# Designing a minibinder against a glutathione S-transferase C-terminal domain-containing protein from Gammaproteobacteria

Target sequence: MEWETRARYDESIFFVLTELEQGLWTNGKHRFALPEEHRVSDILPTATFEFNKAVSTLSHWFDGDRFVLGEQFTMADIILAHTLNWAESFEFVVPEKLLNYKNRMYAREACKRALAKAG

Starting binder: SESSSIIDRIKELMEELKEALEKNEPDEVEELVFLILIIFSRPSEESYDLHPLLRPFLSTITFR

Predicted starting complex, target first:
Amino acid sequence: MEWETRARYDESIFFVLTELEQGLWTNGKHRFALPEEHRVSDILPTATFEFNKAVSTLSHWFDGDRFVLGEQFTMADIILAHTLNWAESFEFVVPEKLLNYKNRMYAREACKRALAKAG
Amino acid sequence: SESSSIIDRIKELMEELKEALEKNEPDEVEELVFLILIIFSRPSEESYDLHPLLRPFLSTITFR
Repeated sequence: MEWETRARYDESIFFVLTELEQGLWTNGKHRFALPEEHRVSDILPTATFEFNKAVSTLSHWFDGDRFVLGEQFTMADIILAHTLNWAESFEFVVPEKLLNYKNRMYAREACKRALAKAG
Repeated sequence: SESSSIIDRIKELMEELKEALEKNEPDEVEELVFLILIIFSRPSEESYDLHPLLRPFLSTITFR
């Protein structure tokens, strides 16, 4: 992988795993993953606000066409598509172009086999 | 055959992924990464304990 491409790959993965994910994980923690006595329901609107800002930022540099780095599918697409699917499952608002992208990634044969194996 | 625990299943998949990476089997790698992420993300009693393991795992396979 070329140096400039590797840098974009790393940046994309860091953004997804930190900025994009954190609102979703905060939501999940305070709805079901934390022990009930540690859940703070008042945080949930803030988690939504932060996710909406993060997905808006993503939309400034990725429009959902082809793959996140451009012409080649990479592991960054797997991680991003999974995170967008997580957002959709939690009923967060995901722009239509990014939902179409996520659906194309989930239509890949490898993803279909993974879903079948997961049960 | 009997069901494995989620942790045991994930450990098995991580070993399969390491092998697929060593053998340069990109279709297998793609499938295994999707599968691991799907299983990690399922709501369960174990989600709070399991989710923090995901980021170090992804760093190992994506950044070296």

All structures and outcomes here are computed predictions, plausible but untested by experiment.

## 1. How does the starting binder fare with L37A and R42E?

It ranks lower, so the starting binder remains the working design. Alanine still meets target H82 but cannot reach I79, and glutamate loses the arginine's hydrogen bonds to the backbone of target A118 and G119. Either loss could contribute.

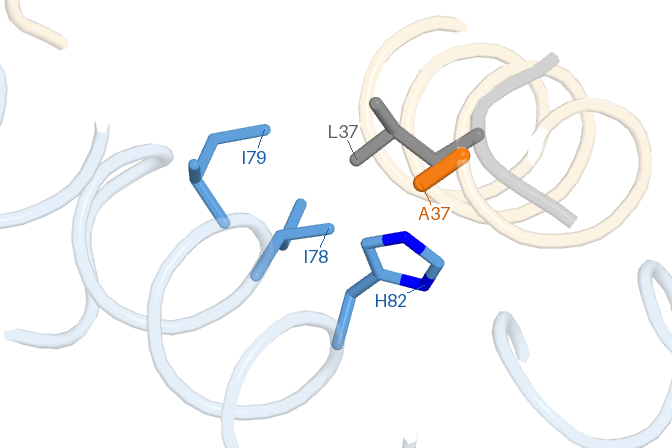
L37A beside target I78, I79 and H82, with the old side chain gray, the new one orange and target residues blue. Throughout, dashed lines are the polar contacts of just the one model drawn; the text goes by what most predictions agree on, which may be fewer bonds.

## 2. What happens with R42Q and Y48L?

The pair is predicted to be tolerated, and the working design stays. Leucine keeps the tyrosine's contacts with target A33 and L34, trading K29 for W25. Glutamine makes no lasting contact, which suggests that the hydrogen bonds of binder R42 are dispensable here.

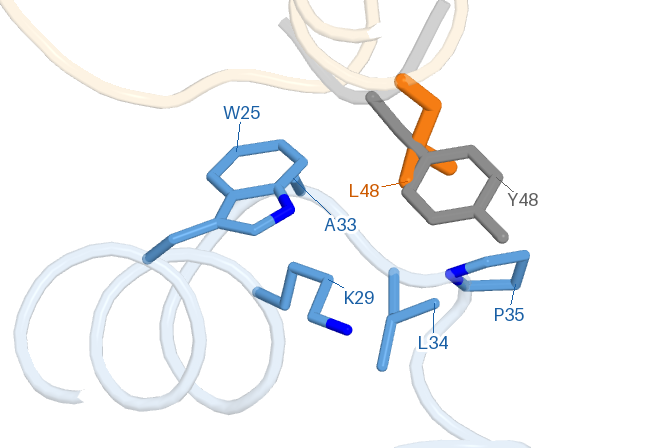
Y48L with target W25, K29, A33 and L34.

## 3. What do E30D and I61T do?

They are predicted to be damaging and are dropped. The shorter aspartate keeps target I78 but loses F73, A110 and the salt bridge to R108, so charge without reach seems insufficient. Threonine also gives up the isoleucine's contact with target M75.

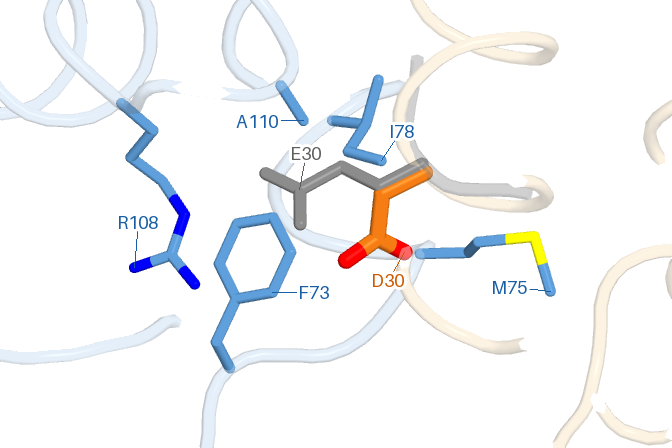
E30D with target F73, I78, R108 and A110.

## 4. Do L35A and H51F change the ranking?

It hardly moves, and neither mutation is kept. Alanine retains only target A114, losing K117 and A118. Phenylalanine lies against target W25 and W86 as histidine did, but cannot hydrogen-bond to E21. New contacts from binder L13, E16 and L32 to target K117 may compensate.

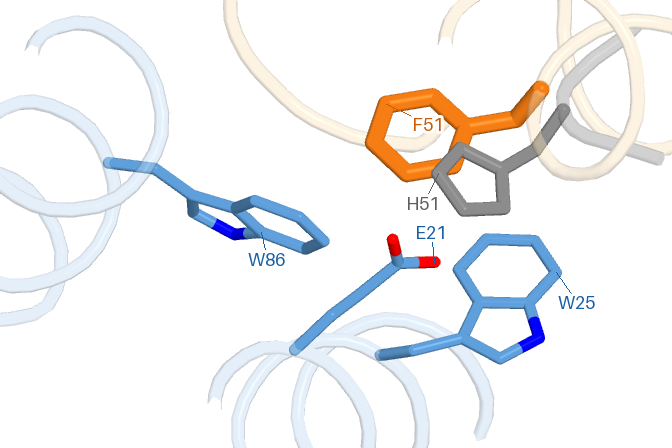
H51F with target E21, W25 and W86.

## 5. How do E30L and R55G fare?

This design ranks lower and is set aside. Leucine preserves the contacts with target F73, I78 and A110 but cannot pair with R108. Glycine removes the salt bridge to target E21 and the hydrogen bond to the L17 backbone, and may loosen the binder's third helix.

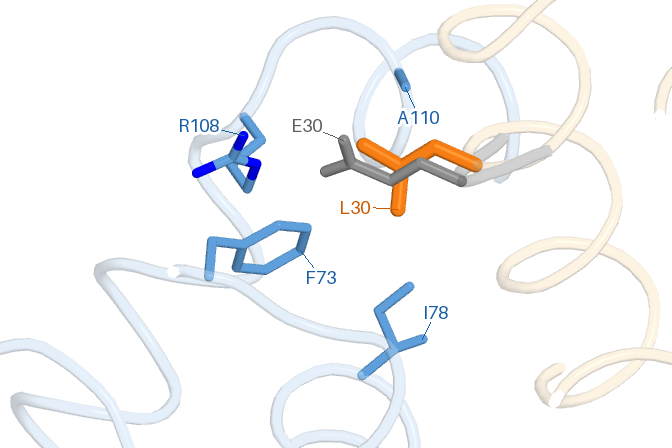
E30L with target F73, I78, R108 and A110.

## 6. What follows from E31D and L58F?

Both are predicted to be tolerated together, leaving the working design as it is. Aspartate loses target A114 and K117 but still touches A110 and pairs with R113, which may be enough. Phenylalanine keeps target I79 while losing L17.

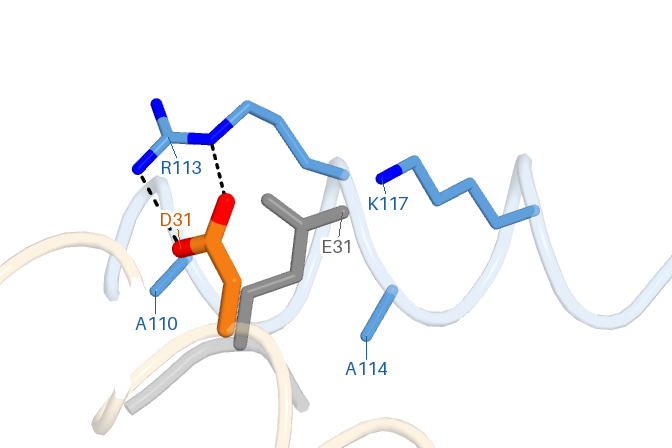
E31D with target A110, R113, A114 and K117.

## 7. What is the effect of E45K and T62A?

The combination is predicted to be advantageous and becomes the working design. Binder position 45 has no lasting target contact before or after. Alanine 62 gives up the threonine's packing against target Y9 and M75, keeps I13, and hydrogen-bonds to Y9 through its backbone.

Binder H51 also gains a hydrogen bond to target W25, and binder R55 settles against L17 and E21. A smaller, helix-favoring residue may seat the third helix better, though the charge reversal at 45 could also matter.

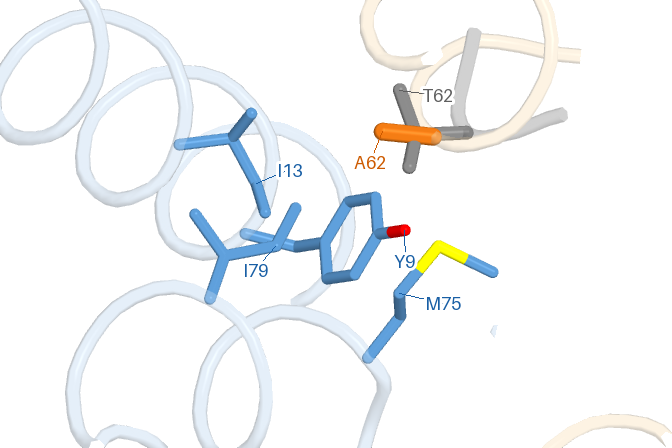
T62A with target Y9, I13, M75 and I79.

## 8. How does the working design respond to E30L and L35V?

It ranks far lower, and the mutations are discarded. Leucine 30 touches target F73, M75 and I78, again without the R108 salt bridge. Valine keeps the neighbors of binder L35, although its branched shape suits helices less well. The salt bridge from binder E31 to target K117 also disappears.

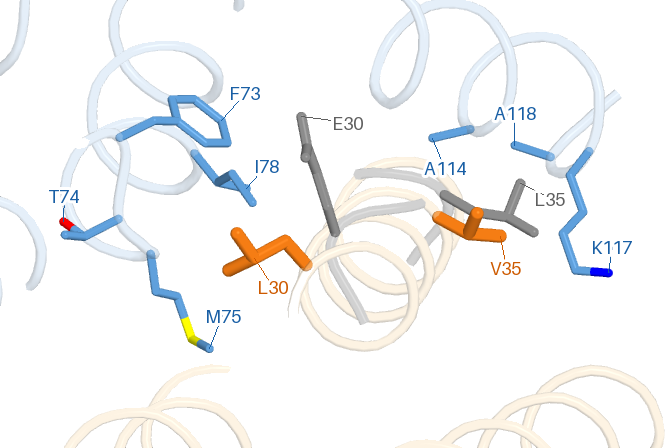
E30L and L35V with target F73, M75, I78, A114, K117 and A118.

## 9. What about Y48F and R55F?

The pair is predicted to be severely damaging and is not adopted. Phenylalanine 48 keeps target A33 and L34 but loses K29. Phenylalanine 55 holds none of the arginine's contacts with target L17 and E21. Since design 2 tolerates losing K29, position 55 is the likelier cause.

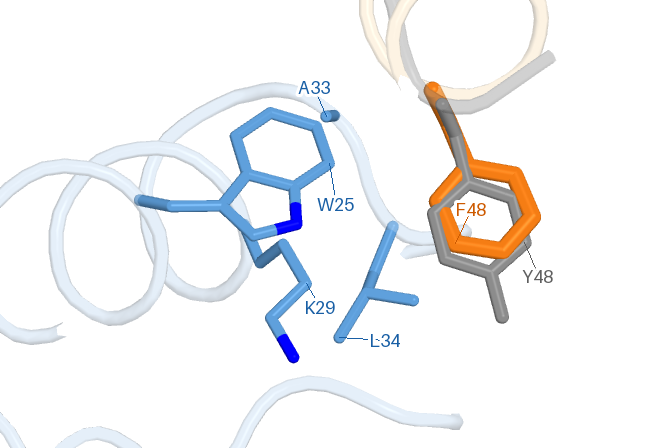
Y48F with target W25, K29, A33 and L34.

## 10. Where do R55F and R64Y leave the design?

It ranks far lower, so the working design stands. Phenylalanine again finds no stable partner, and binder positions 63 and 64 lose their backbone hydrogen bonds to target R6. Together with designs 5 and 9, this suggests that target E21 favors a long, positive partner, although position 55 never changes alone.

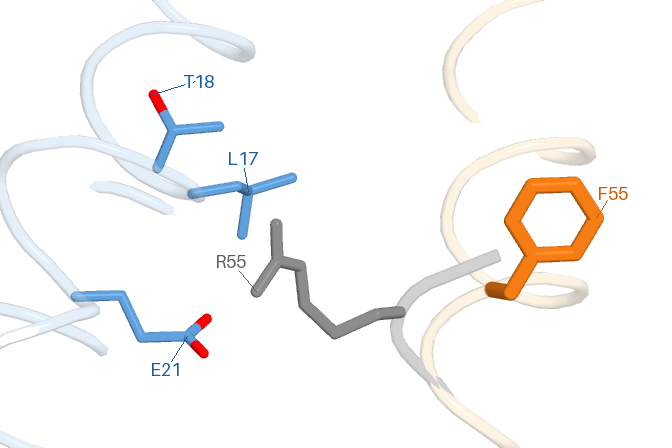
R55F with target L17, T18 and E21.

## 11. What comes of E31D and S41N?

The ranking is about level, and neither is carried forward. Aspartate again pairs with target R113 and loses K117. Where serine only grazes target H82, asparagine rests against it, bonds to it through the backbone and hydrogen-bonds to E21. These gains may be offset by binder R9 and R42 losing their bonds to target K117 and A118.

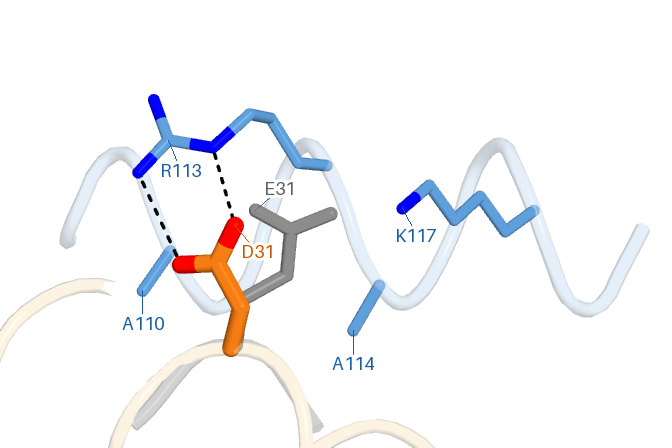
E31D with target A110, R113, A114 and K117.

## 12. How do R42L and R64K perform?

They rank lower and are dropped. Leucine only brushes target A118, and lysine scarcely meets target R6, losing the backbone hydrogen bond. Binder H51 also loses its bond to target W25. Because R42Q sheds similar contacts harmlessly in design 2, the lost bonds at 42 are an incomplete explanation.

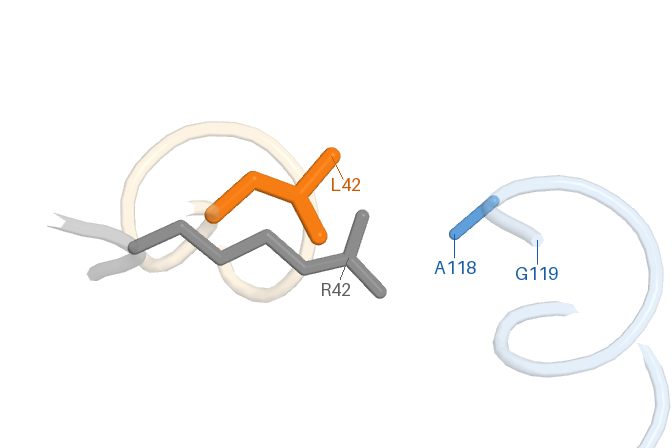
R42L with target A118 and G119.

## 13. What results from V29G and F34L?

These mutations are predicted to be strongly damaging and are left behind. Leucine keeps target I78 and C111 and adds Y106 and A114, while glycine loses only a faint contact with target M75. The contacts do not explain the drop. Glycine may destabilize the binder's second helix, or leucine may fill the site less well than a ring.

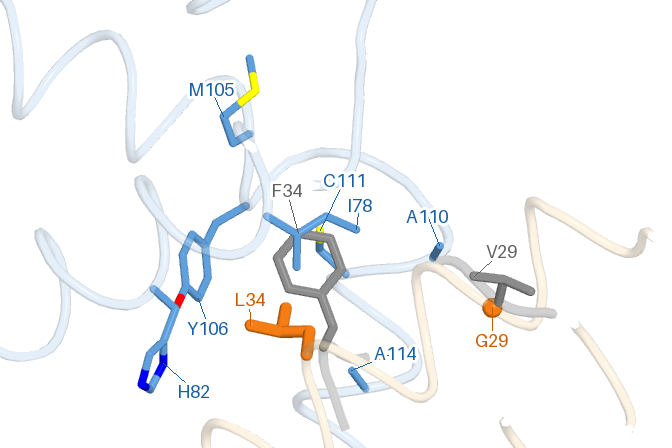
F34L and V29G with target I78, Y106, C111 and A114.

## 14. How do R42V and Y48R compare with the working design?

They rank lower, so it is unchanged. Valine leaves target A118 and G119 for W86 and F90. Arginine 48 touches target A33 and bonds to its backbone, but loses K29 and L34. Nonpolar contact probably suits this patch, as the tolerated leucine suggests, and a positive charge near target K29 may be unwelcome.

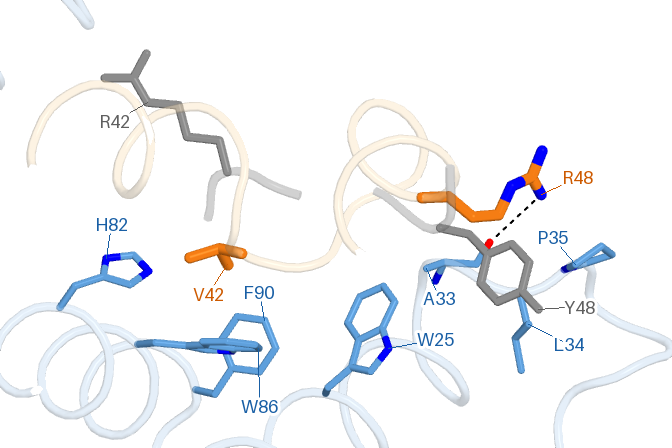
Y48R and R42V with target A33, L34, W86 and F90.

## 15. What do E30K and R64K bring?

The design ranks far lower and is discarded. Lysine 30 still lies against target F73 and I78, but loses A110 and replaces the R108 salt bridge with a like charge. Lysine 64 again loses the bond to target R6. Design 12 shares R64K and falls less, which points toward position 30.

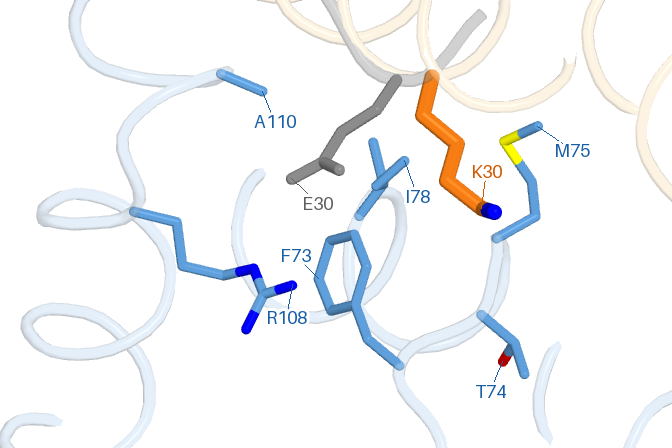
E30K with target F73, I78, R108 and A110.

## 16. What happens with V33L and S41Q?

This pair ranks higher and becomes the working design. Leucine keeps target I78 and extends to M75. Glutamine, replacing a serine that hardly reaches target H82, hydrogen-bonds to that residue's side chain and backbone and to N85, and lies against W86. Its extra length may achieve what asparagine cannot in design 11, but the two mutations share the credit.

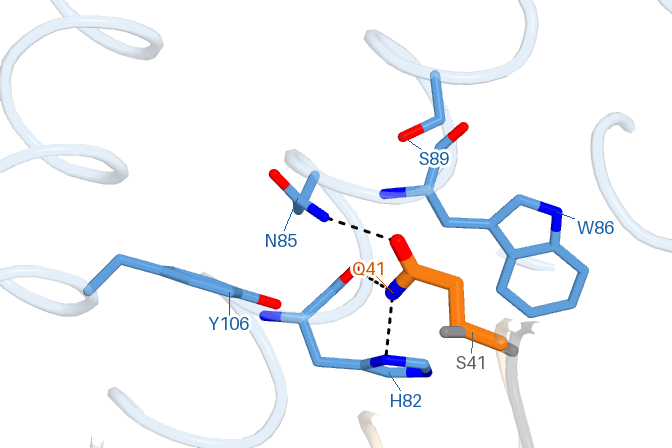
S41Q with target H82, N85 and W86.

## 17. What is the outcome of E31Q and L37N?

They are predicted to be highly damaging and are not kept. Glutamine retains a hydrogen bond to target R113 but loses the salt bridges to R113 and K117. Asparagine keeps target H82 and loses I79, as alanine does in design 1. Both the missing charge and a polar group at a hydrophobic site are plausible causes.

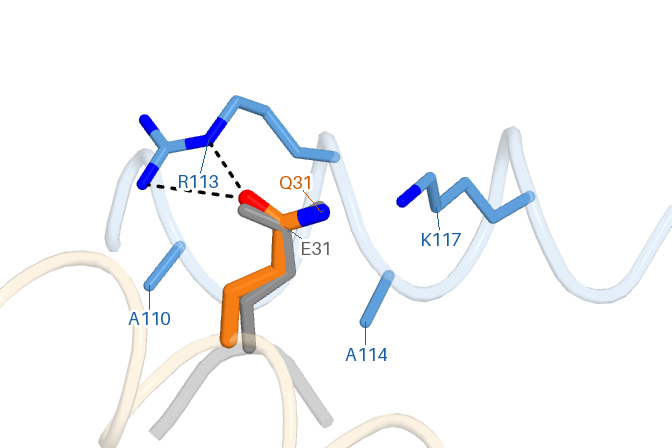
E31Q with target A110, R113, A114 and K117.

## The resulting binder

Design 16 is the best overall. It carries V33L, S41Q, E45K and T62A, ranks far higher than the starting binder, and has a confidently predicted interface.

Final binder: SESSSIIDRIKELMEELKEALEKNEPDEVEELLFLILIIFQRPSKESYDLHPLLRPFLSTIAFR

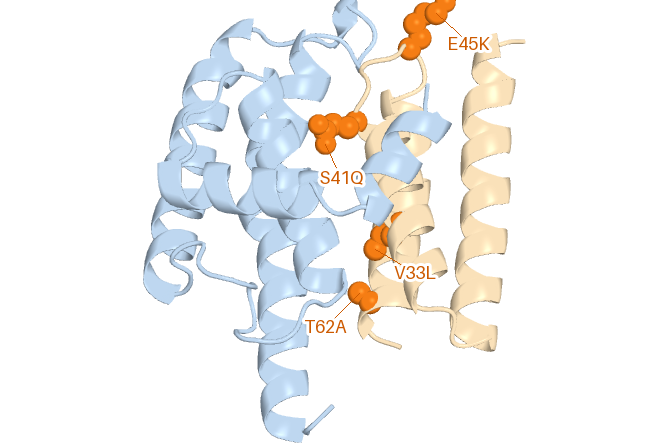
The final complex, with the target pale blue, the binder pale orange and side chains that differ from the start as orange spheres.

## What this target wants

Because mutations come in pairs, preferences at single positions are inferences. On the binder's second helix, the predictions favor hydrophobic L33, F34, L37 and I38 against target M75, I78, I79, C111 and L115. They also favor glutamate at binder 30, long enough to reach target R108, and either acid at 31, facing target R113. Glutamine at binder 41 suits target H82 and N85.

On the third helix, the predictions favor arginine at binder 55 near target E21, tyrosine or leucine at 48 against target A33 and L34, and a small alanine at 62 beside target Y9 and I13. Binder F63, never mutated, covers target D10, I13 and F14. Arginine remains the safer choice at binder 42 and 64, though 42 tolerates glutamine.

The predictions argue against shortening, neutralizing or reversing the acid at binder 30, neutralizing 31, making 37 small or polar, replacing R55 with glycine or phenylalanine, and introducing glycine into the helices.